Side-chain preferences of a minibinder against a DUF2732 family protein

The target is a DUF2732 family protein from Yersiniaceae, and the sequence considered here may be a single domain of it. Its binding site is a helical surface on which aromatic and aliphatic side chains lie among polar and charged ones.

Target sequence: MPTIGQDISNRAACASLKHALDLARREAQANAAVKFSSHLDRMATSMANQELSAVEIVELLRQDAEKWKNEGLSCVGCC

Starting sequence of the 88-residue binder: SKKILEEKKEALKRIIKENVEDEKTKKELLKQADELFEEAEKGSPSMPINFIKGLAEIMLNMAPGVAPKIPEILKIAADVIEEVAKMN

Predicted structure:
């Protein structure tokens, strides 16, 4: 009965795809978090070296928030 | 001003609670957030730099759930630094 075996295989493949897409999303989010943490450390060091005022630092943080909105990773996918 | 800082601290703690599954990690990060804001309220000349670096550490430890909240967290940091500057 190859039809029954194919139905089981198709459902298993779809579940495996959902798992793979979920893992890829989690990895992309983790990679974004590492990039963000590194970016913040570099930005803080630069701000200290330039002796920026609190006003200047606030402006840079607000500009950066808009930039990260566009650089955020999203994972869309399900069967 | 101090009320505003409390509001921002609670906002950060909510993000931590919503995005960290491990209870030990969650408790530690909430403690780190409390300590970060406590130091920020002192208003030292190095406060903006120290706050940003402390946030970076907290957010690294929140991974992977932090990515969609990055813009909100940056805005919290900007608001906190601005309020502390007003207090001094």
């Amino acid at each position: 009965m190859p039809t029954i075996g194919q139905d089981i295989s198709n459902r298993a493949a779809c579940a495996s795809l959902k798992h793979a897409l979920d893992l890829a999303r989690r990895e992309a989010q983790a990679n974004a978090a590492v990039k963000f943490s590194s970016h913040l450390d570099r930005m803080a060091t630069s701000m200290a070296n330039q002796e920026l005022s609190a006003v200047e630092i606030v402006e840079l943080l607000r500009q950066d928030a808009e930039k990260w909105k566009n650089e955020g990773l999203s994972c869309v996918g399900c069967c | 001003s101090k009320k505003i800082l409390e509001e921002k601290k609670e906002a950060l703690k909510r993000i931590i609670k919503e995005n960290v599954e491990d209870e030990k990690t969650k408790k530690e990060l909430l403690k780190q957030a409390d300590e970060l804001f406590e130091e920020a309220e002192k208003g030292s000349p190095s406060m903006p730099i120290n706050f940003i670096k402390g946030l970076a550490e907290i957010m690294l430890n929140m991974a992977p759930g932090v990515a969609p909240k990055i813009p909100e967290i940056l805005k919290i940091a900007a608001d906190v630094i601005e309020e502390v500057a007003k207090m001094n």

The binder meets the site with helix 3, helix 4 and the loop between them. Helix 3 lies along target residues S37, L40, A44 and M47, the loop covers Q29, A30 and A33, and helix 4 runs from F36 and W68 to V58 and R62. All structures and outcomes described here are computed predictions rather than measurements, and real binding may differ. Each mutant is made from, and compared with, the best design at that point, called the parent sequence. Substitutions always refer to the binder.

1. With I70V and D79N swapped in, the binder is predicted to bind much like the parent sequence. The shorter V70 still rests against target F36 and W68, and N79 replaces the salt bridge to target R62 with a hydrogen bond. Keeping the same partners may explain the tolerance, although binder A67 loses contact with target Q29. Neither substitution is kept.

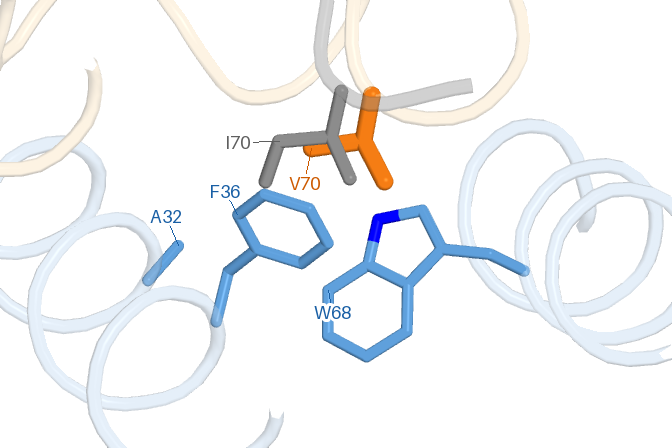
I70V beside target A32, F36 and W68, with the old side chain in gray, the new one in orange and target residues in blue. In every panel, a dashed line is a polar contact in that particular model; only those that persist from model to model count as bonds in the text.

2. Put simply, M59A is expected to make the binder hold the target more tightly. The methionine in helix 3 touches target F36 and L40, whereas alanine touches only F36, and binder I73 now reaches that ring too. A smaller side chain plausibly lets helix 4 settle against it. This mutant becomes the parent sequence.

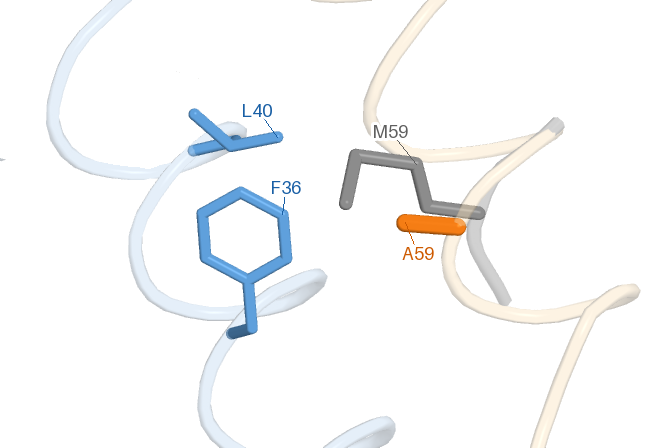
M59A with target F36 and L40.

3. Relative to the parent sequence, V66A with I70L makes the modelled interaction weaker. In the loop, A66 only grazes target A33, against which valine sits, and binder A67 loses target Q29. L70 retains target F36 and W68. Either looser loop packing or the different branching of leucine could be responsible, and both substitutions are dropped.

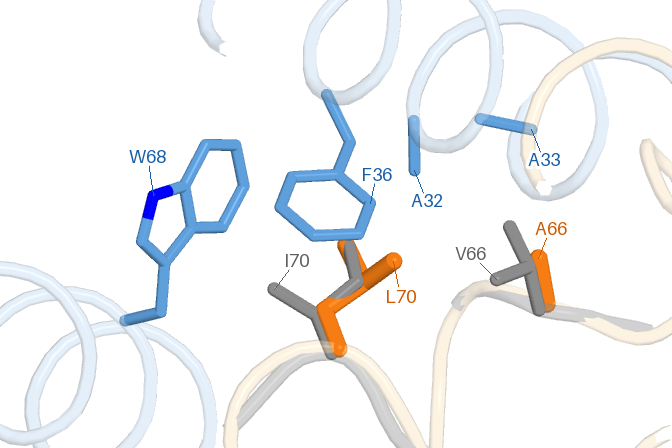
I70L and V66A with target A32, A33, F36 and W68.

4. For the mutant carrying L74G and I81V, the computed verdict is detrimental. Binder L74 fits against target F36, D64, A65 and W68, a surface that glycine hardly reaches, and binder K75 also loses target A65. V81 still meets target V58. Glycine removes hydrophobic bulk and tends to destabilize helices, making it the likelier cause, though it is not tested alone. The parent sequence stands.

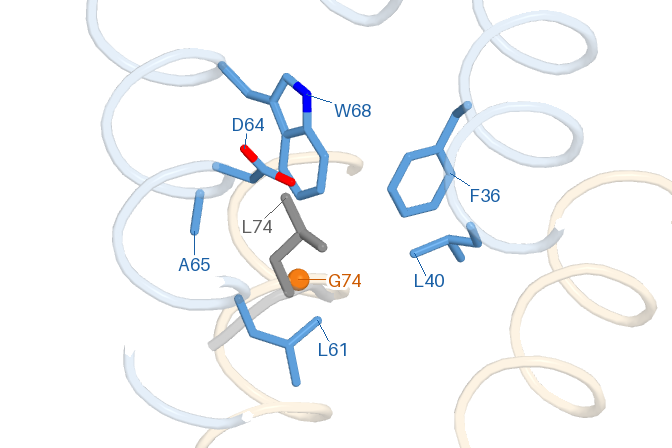
L74G among target F36, L40, L61, D64, A65 and W68.

5. Introducing K53R and A63G yields a binder predicted to be stronger. R53 preserves the contact of lysine with target A44 and adds a hydrogen bond to target T45. Loop position 63 remains marginal, brushing target A30 and A33 as alanine and only A33 as glycine. The gain could come from the longer polar reach of arginine or from a freer loop, and both substitutions are carried forward.

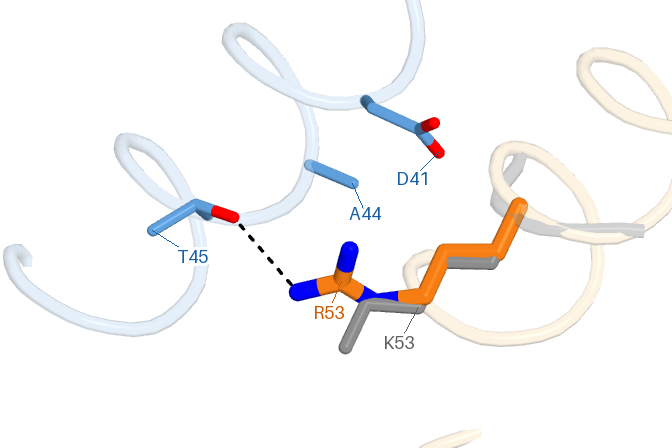
K53R with target D41, A44 and T45.

6. In short, R53Q is expected to leave binding about as tight as before. Glutamine stays against target A44 but gives up the hydrogen bond to T45. That bond and the positive charge therefore seem dispensable, which cautions against crediting them with the preceding gain. The parent sequence retains R53.

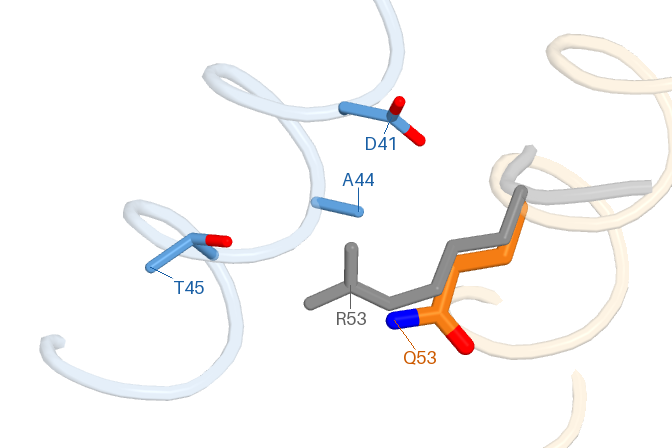
R53Q with target D41, A44 and T45.

7. Compared with the parent sequence, D79E with E82L makes the predicted interaction neither stronger nor weaker. Both original residues form salt bridges with target R62, whereas E79 finds no stable partner and L82 only skims target V58 and R62. These ion pairs apparently contribute little, perhaps because water competes for the charges. Neither substitution is adopted.

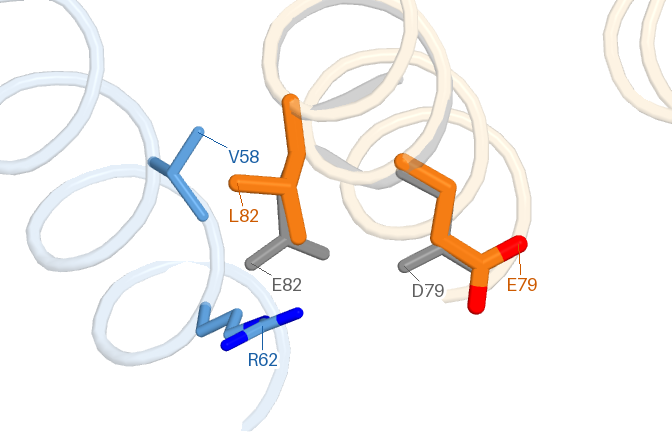
E82L and D79E with target V58 and R62.

8. The combination of A67V and D79E is computed to be inconsequential. In the loop, A67 scarcely reaches target A32, while valine lies against both Q29 and A32. E79 again fails to keep the salt bridge to target R62. The effects may cancel, or both may be small, and the parent sequence is unchanged.

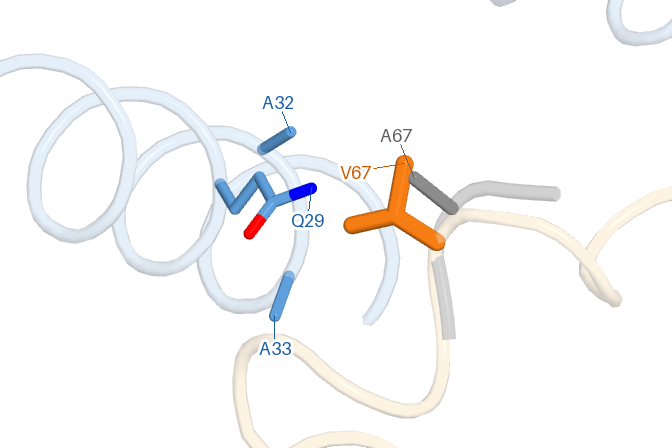
A67V with target Q29, A32 and A33.

9. With K2P and L55D in place, the design ends up a stronger binder in the prediction. Position 2, in helix 1, has no lasting contact with the target as either residue, and position 55, in helix 3, only grazes target L40 before and after. The contacts do not explain the gain, and neither substitution can be credited alone. Both enter the parent sequence.

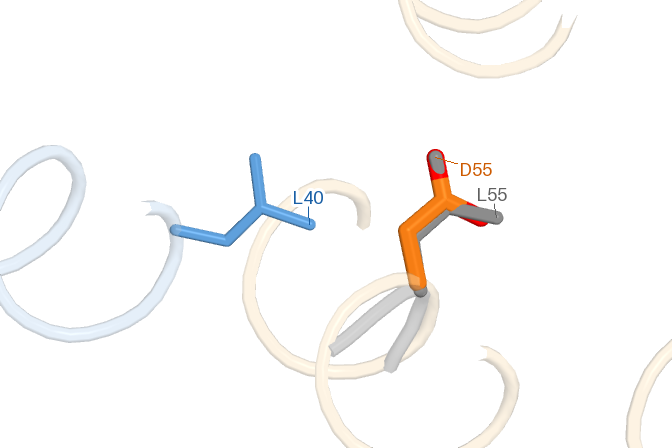
L55D beside target L40.

10. Put plainly, A56V is predicted to make the binder hold the target far less tightly. Binder A56 lies against target S37 and L40 and makes a backbone hydrogen bond to S37. Valine keeps both neighbours but loses the bond, and binder I52, I73 and E82 lose target A44, F36 and V58, respectively. The branched side chain seems too bulky for so close an approach, and it is rejected.

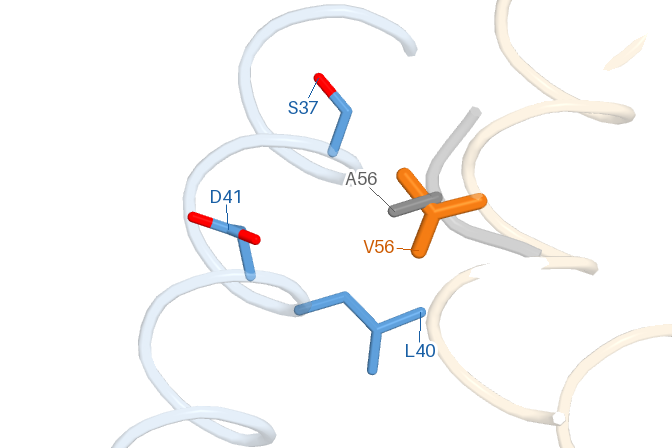
A56V with target S37, L40 and D41.

11. Relative to the parent sequence, I70L with A78G makes the modelled interaction far weaker. Beforehand, I70 contacts target F36 and W68, and A78 nestles among target V58, L61 and R62. The mutant cannot be placed reliably on the target, so its contacts are unknown. Glycine may cost both packing and helix stability, but I70L also occurs in an earlier weakened mutant. Neither is kept.

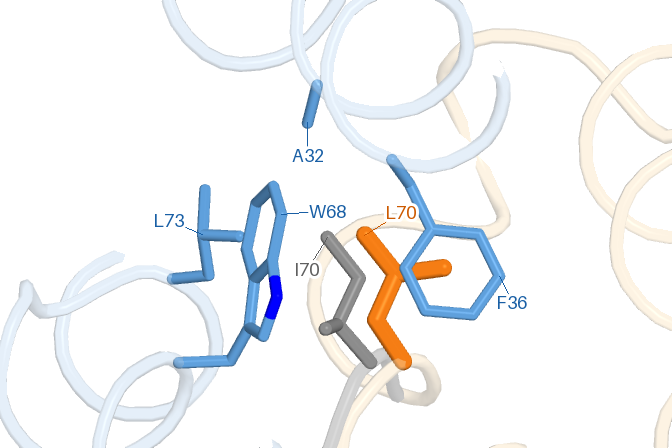
I70L with target A32, F36, W68 and L73.

12. For A56G combined with P71K, the computed verdict is strongly detrimental. In the parent sequence, A56 sits on target S37 and L40, and P71 on target W68 and K69. The mutant has no trustworthy bound arrangement, so any explanation is tentative: glycine may loosen helix 3, or lysine may be repelled by target K69. Both are discarded.

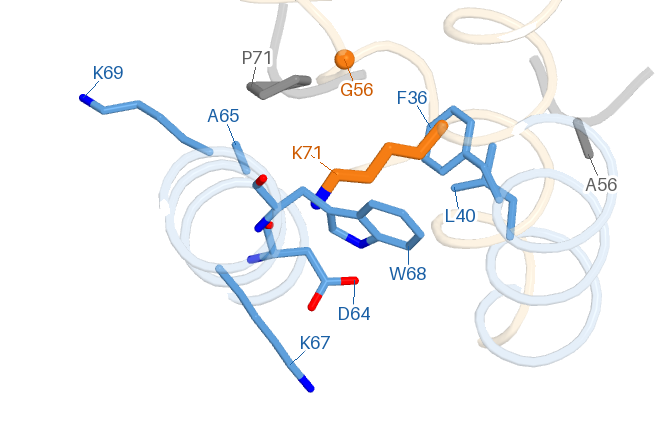
P71K and A56G, laid onto the pose of the earlier design, with target residues including F36, L40, W68 and K69.

13. Swapping in A59L and I73N gives a binder predicted to be far weaker. L59 touches target F36 as alanine does, but N73 largely withdraws from the ring that isoleucine covers. A polar amide is probably a poor partner for this hydrophobic surface, and leucine may restore the crowding inferred for methionine. The effects cannot be separated, and the parent sequence stands.

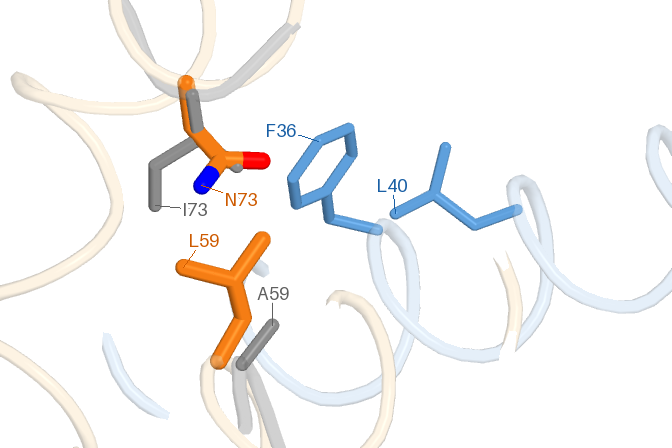
A59L and I73N with target F36 and L40.

14. In brief, D55N with P71I is expected to leave the binder holding the target much as before. N55 remains at the fringe of target L40, and I71 takes over the contacts of proline with target W68 and K69, while binder A78 loses target V58. Neither the charge at position 55 nor the proline ring appears essential. The pair is not carried forward.

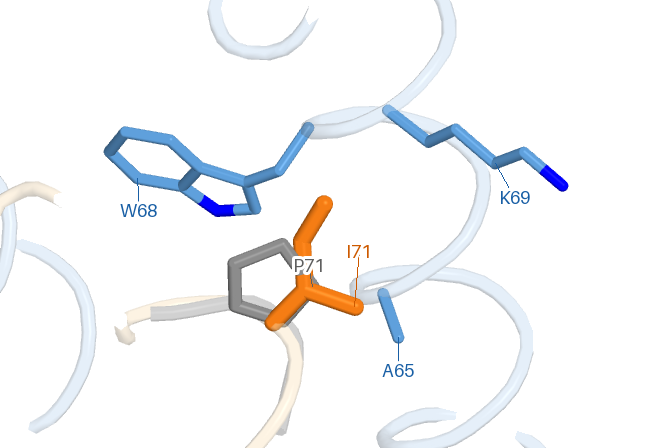
P71I with target A65, W68 and K69.

15. Against the parent sequence, I52V with E82Q leaves the predicted interaction about equally strong. V52 still reaches target L40, A44, M47 and L61, although binder I49 loses target A44. Q82 stays on target V58 and exchanges the salt bridge to R62 for a hydrogen bond. These conservative changes seem to preserve the necessary chemistry, but neither is retained.

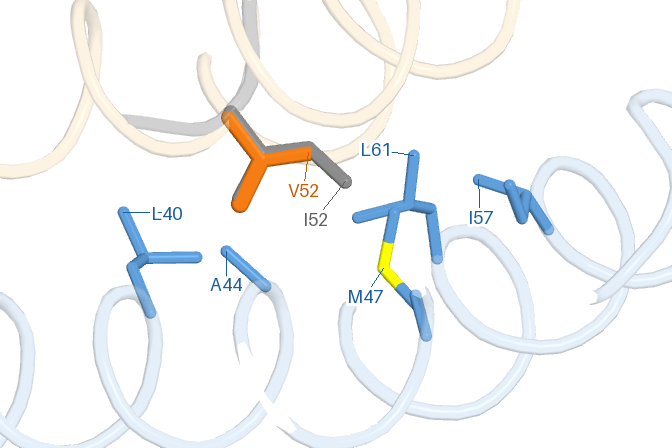
I52V among target L40, A44, M47, I57 and L61.

16. The A67K mutant is assessed as neutral for predicted binding. Alanine contacts target Q29, whereas lysine lies against target A32. Together with the valine mutant, this suggests that the loop position has room for different side chains without gaining from them. The parent sequence keeps A67.

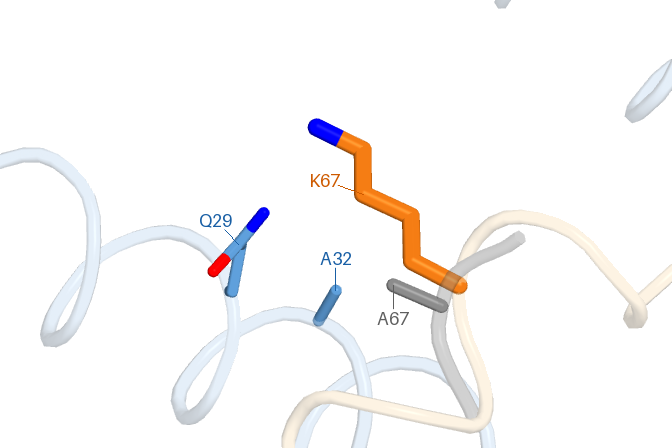
A67K with target Q29 and A32.

17. With A59L and I70R swapped in, the binder ends up weaker in the prediction. L59 still meets target F36, and R70 still meets F36 and W68, so the contact partners alone do not explain the loss. Arginine may be costly to shield from water, or leucine may crowd position 59. Both substitutions are dropped.

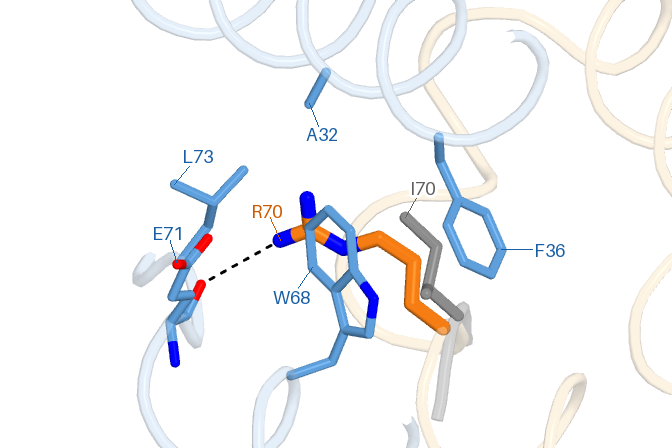
I70R with target A32, F36, W68, E71 and L73.

18. Put simply, S44D is expected to leave the binder holding the target just as before. This loop position makes no persistent contact with the target as serine or aspartate, so the added charge presumably has nothing there to act on. The substitution is not kept.

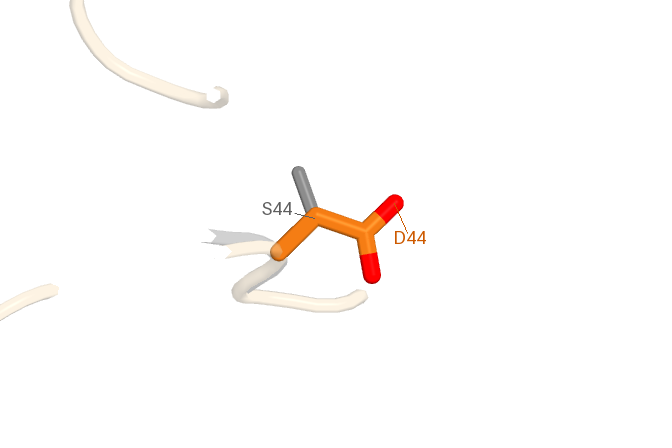
S44D, with no target residue near enough to be drawn.

The best design overall is mutant 9, which carries K2P, K53R, L55D, M59A and A63G. It is predicted to bind far better than the starting design, and its interface is modelled with confidence. In that model, binder R53 also forms a salt bridge with target D41.

Final sequence: SPKILEEKKEALKRIIKENVEDEKTKKELLKQADELFEEAEKGSPSMPINFIRGDAEIALNMGPGVAPKIPEILKIAADVIEEVAKMN

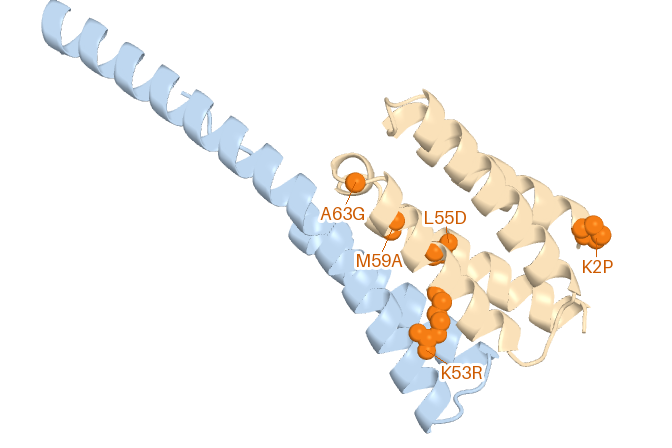
The whole final complex, with the target in pale blue, the binder in pale orange and side chains that differ from the start as orange spheres.

The predictions favor a closely fitted hydrophobic interface, with small residues where helix 3 approaches the target. The clearest preferences are alanine over valine at binder position 56, against target S37 and L40, and alanine over methionine at position 59, against target F36. Around target F36 and W68, they favor the aliphatic binder residues I70, I73 and L74, with A78 further along helix 4 and V66 in the loop, although this evidence comes from paired substitutions. Valine appears acceptable at binder positions 52 and 70. Binder P48, I49, L60 and P64 add nonpolar contacts but are never varied.

Predicted binding is more tolerant at binder positions 53, 67, 79 and 82, and the salt bridges to target R62 seem optional. K2P with L55D, and K53R with A63G, are favored as pairs. The predictions argue against added bulk at binder positions 56 and 59 and, less certainly, against glycine at positions 56, 74 and 78, leucine at 70, and polar or charged side chains at 70, 71 and 73, where the binder covers the aromatic rings of the target.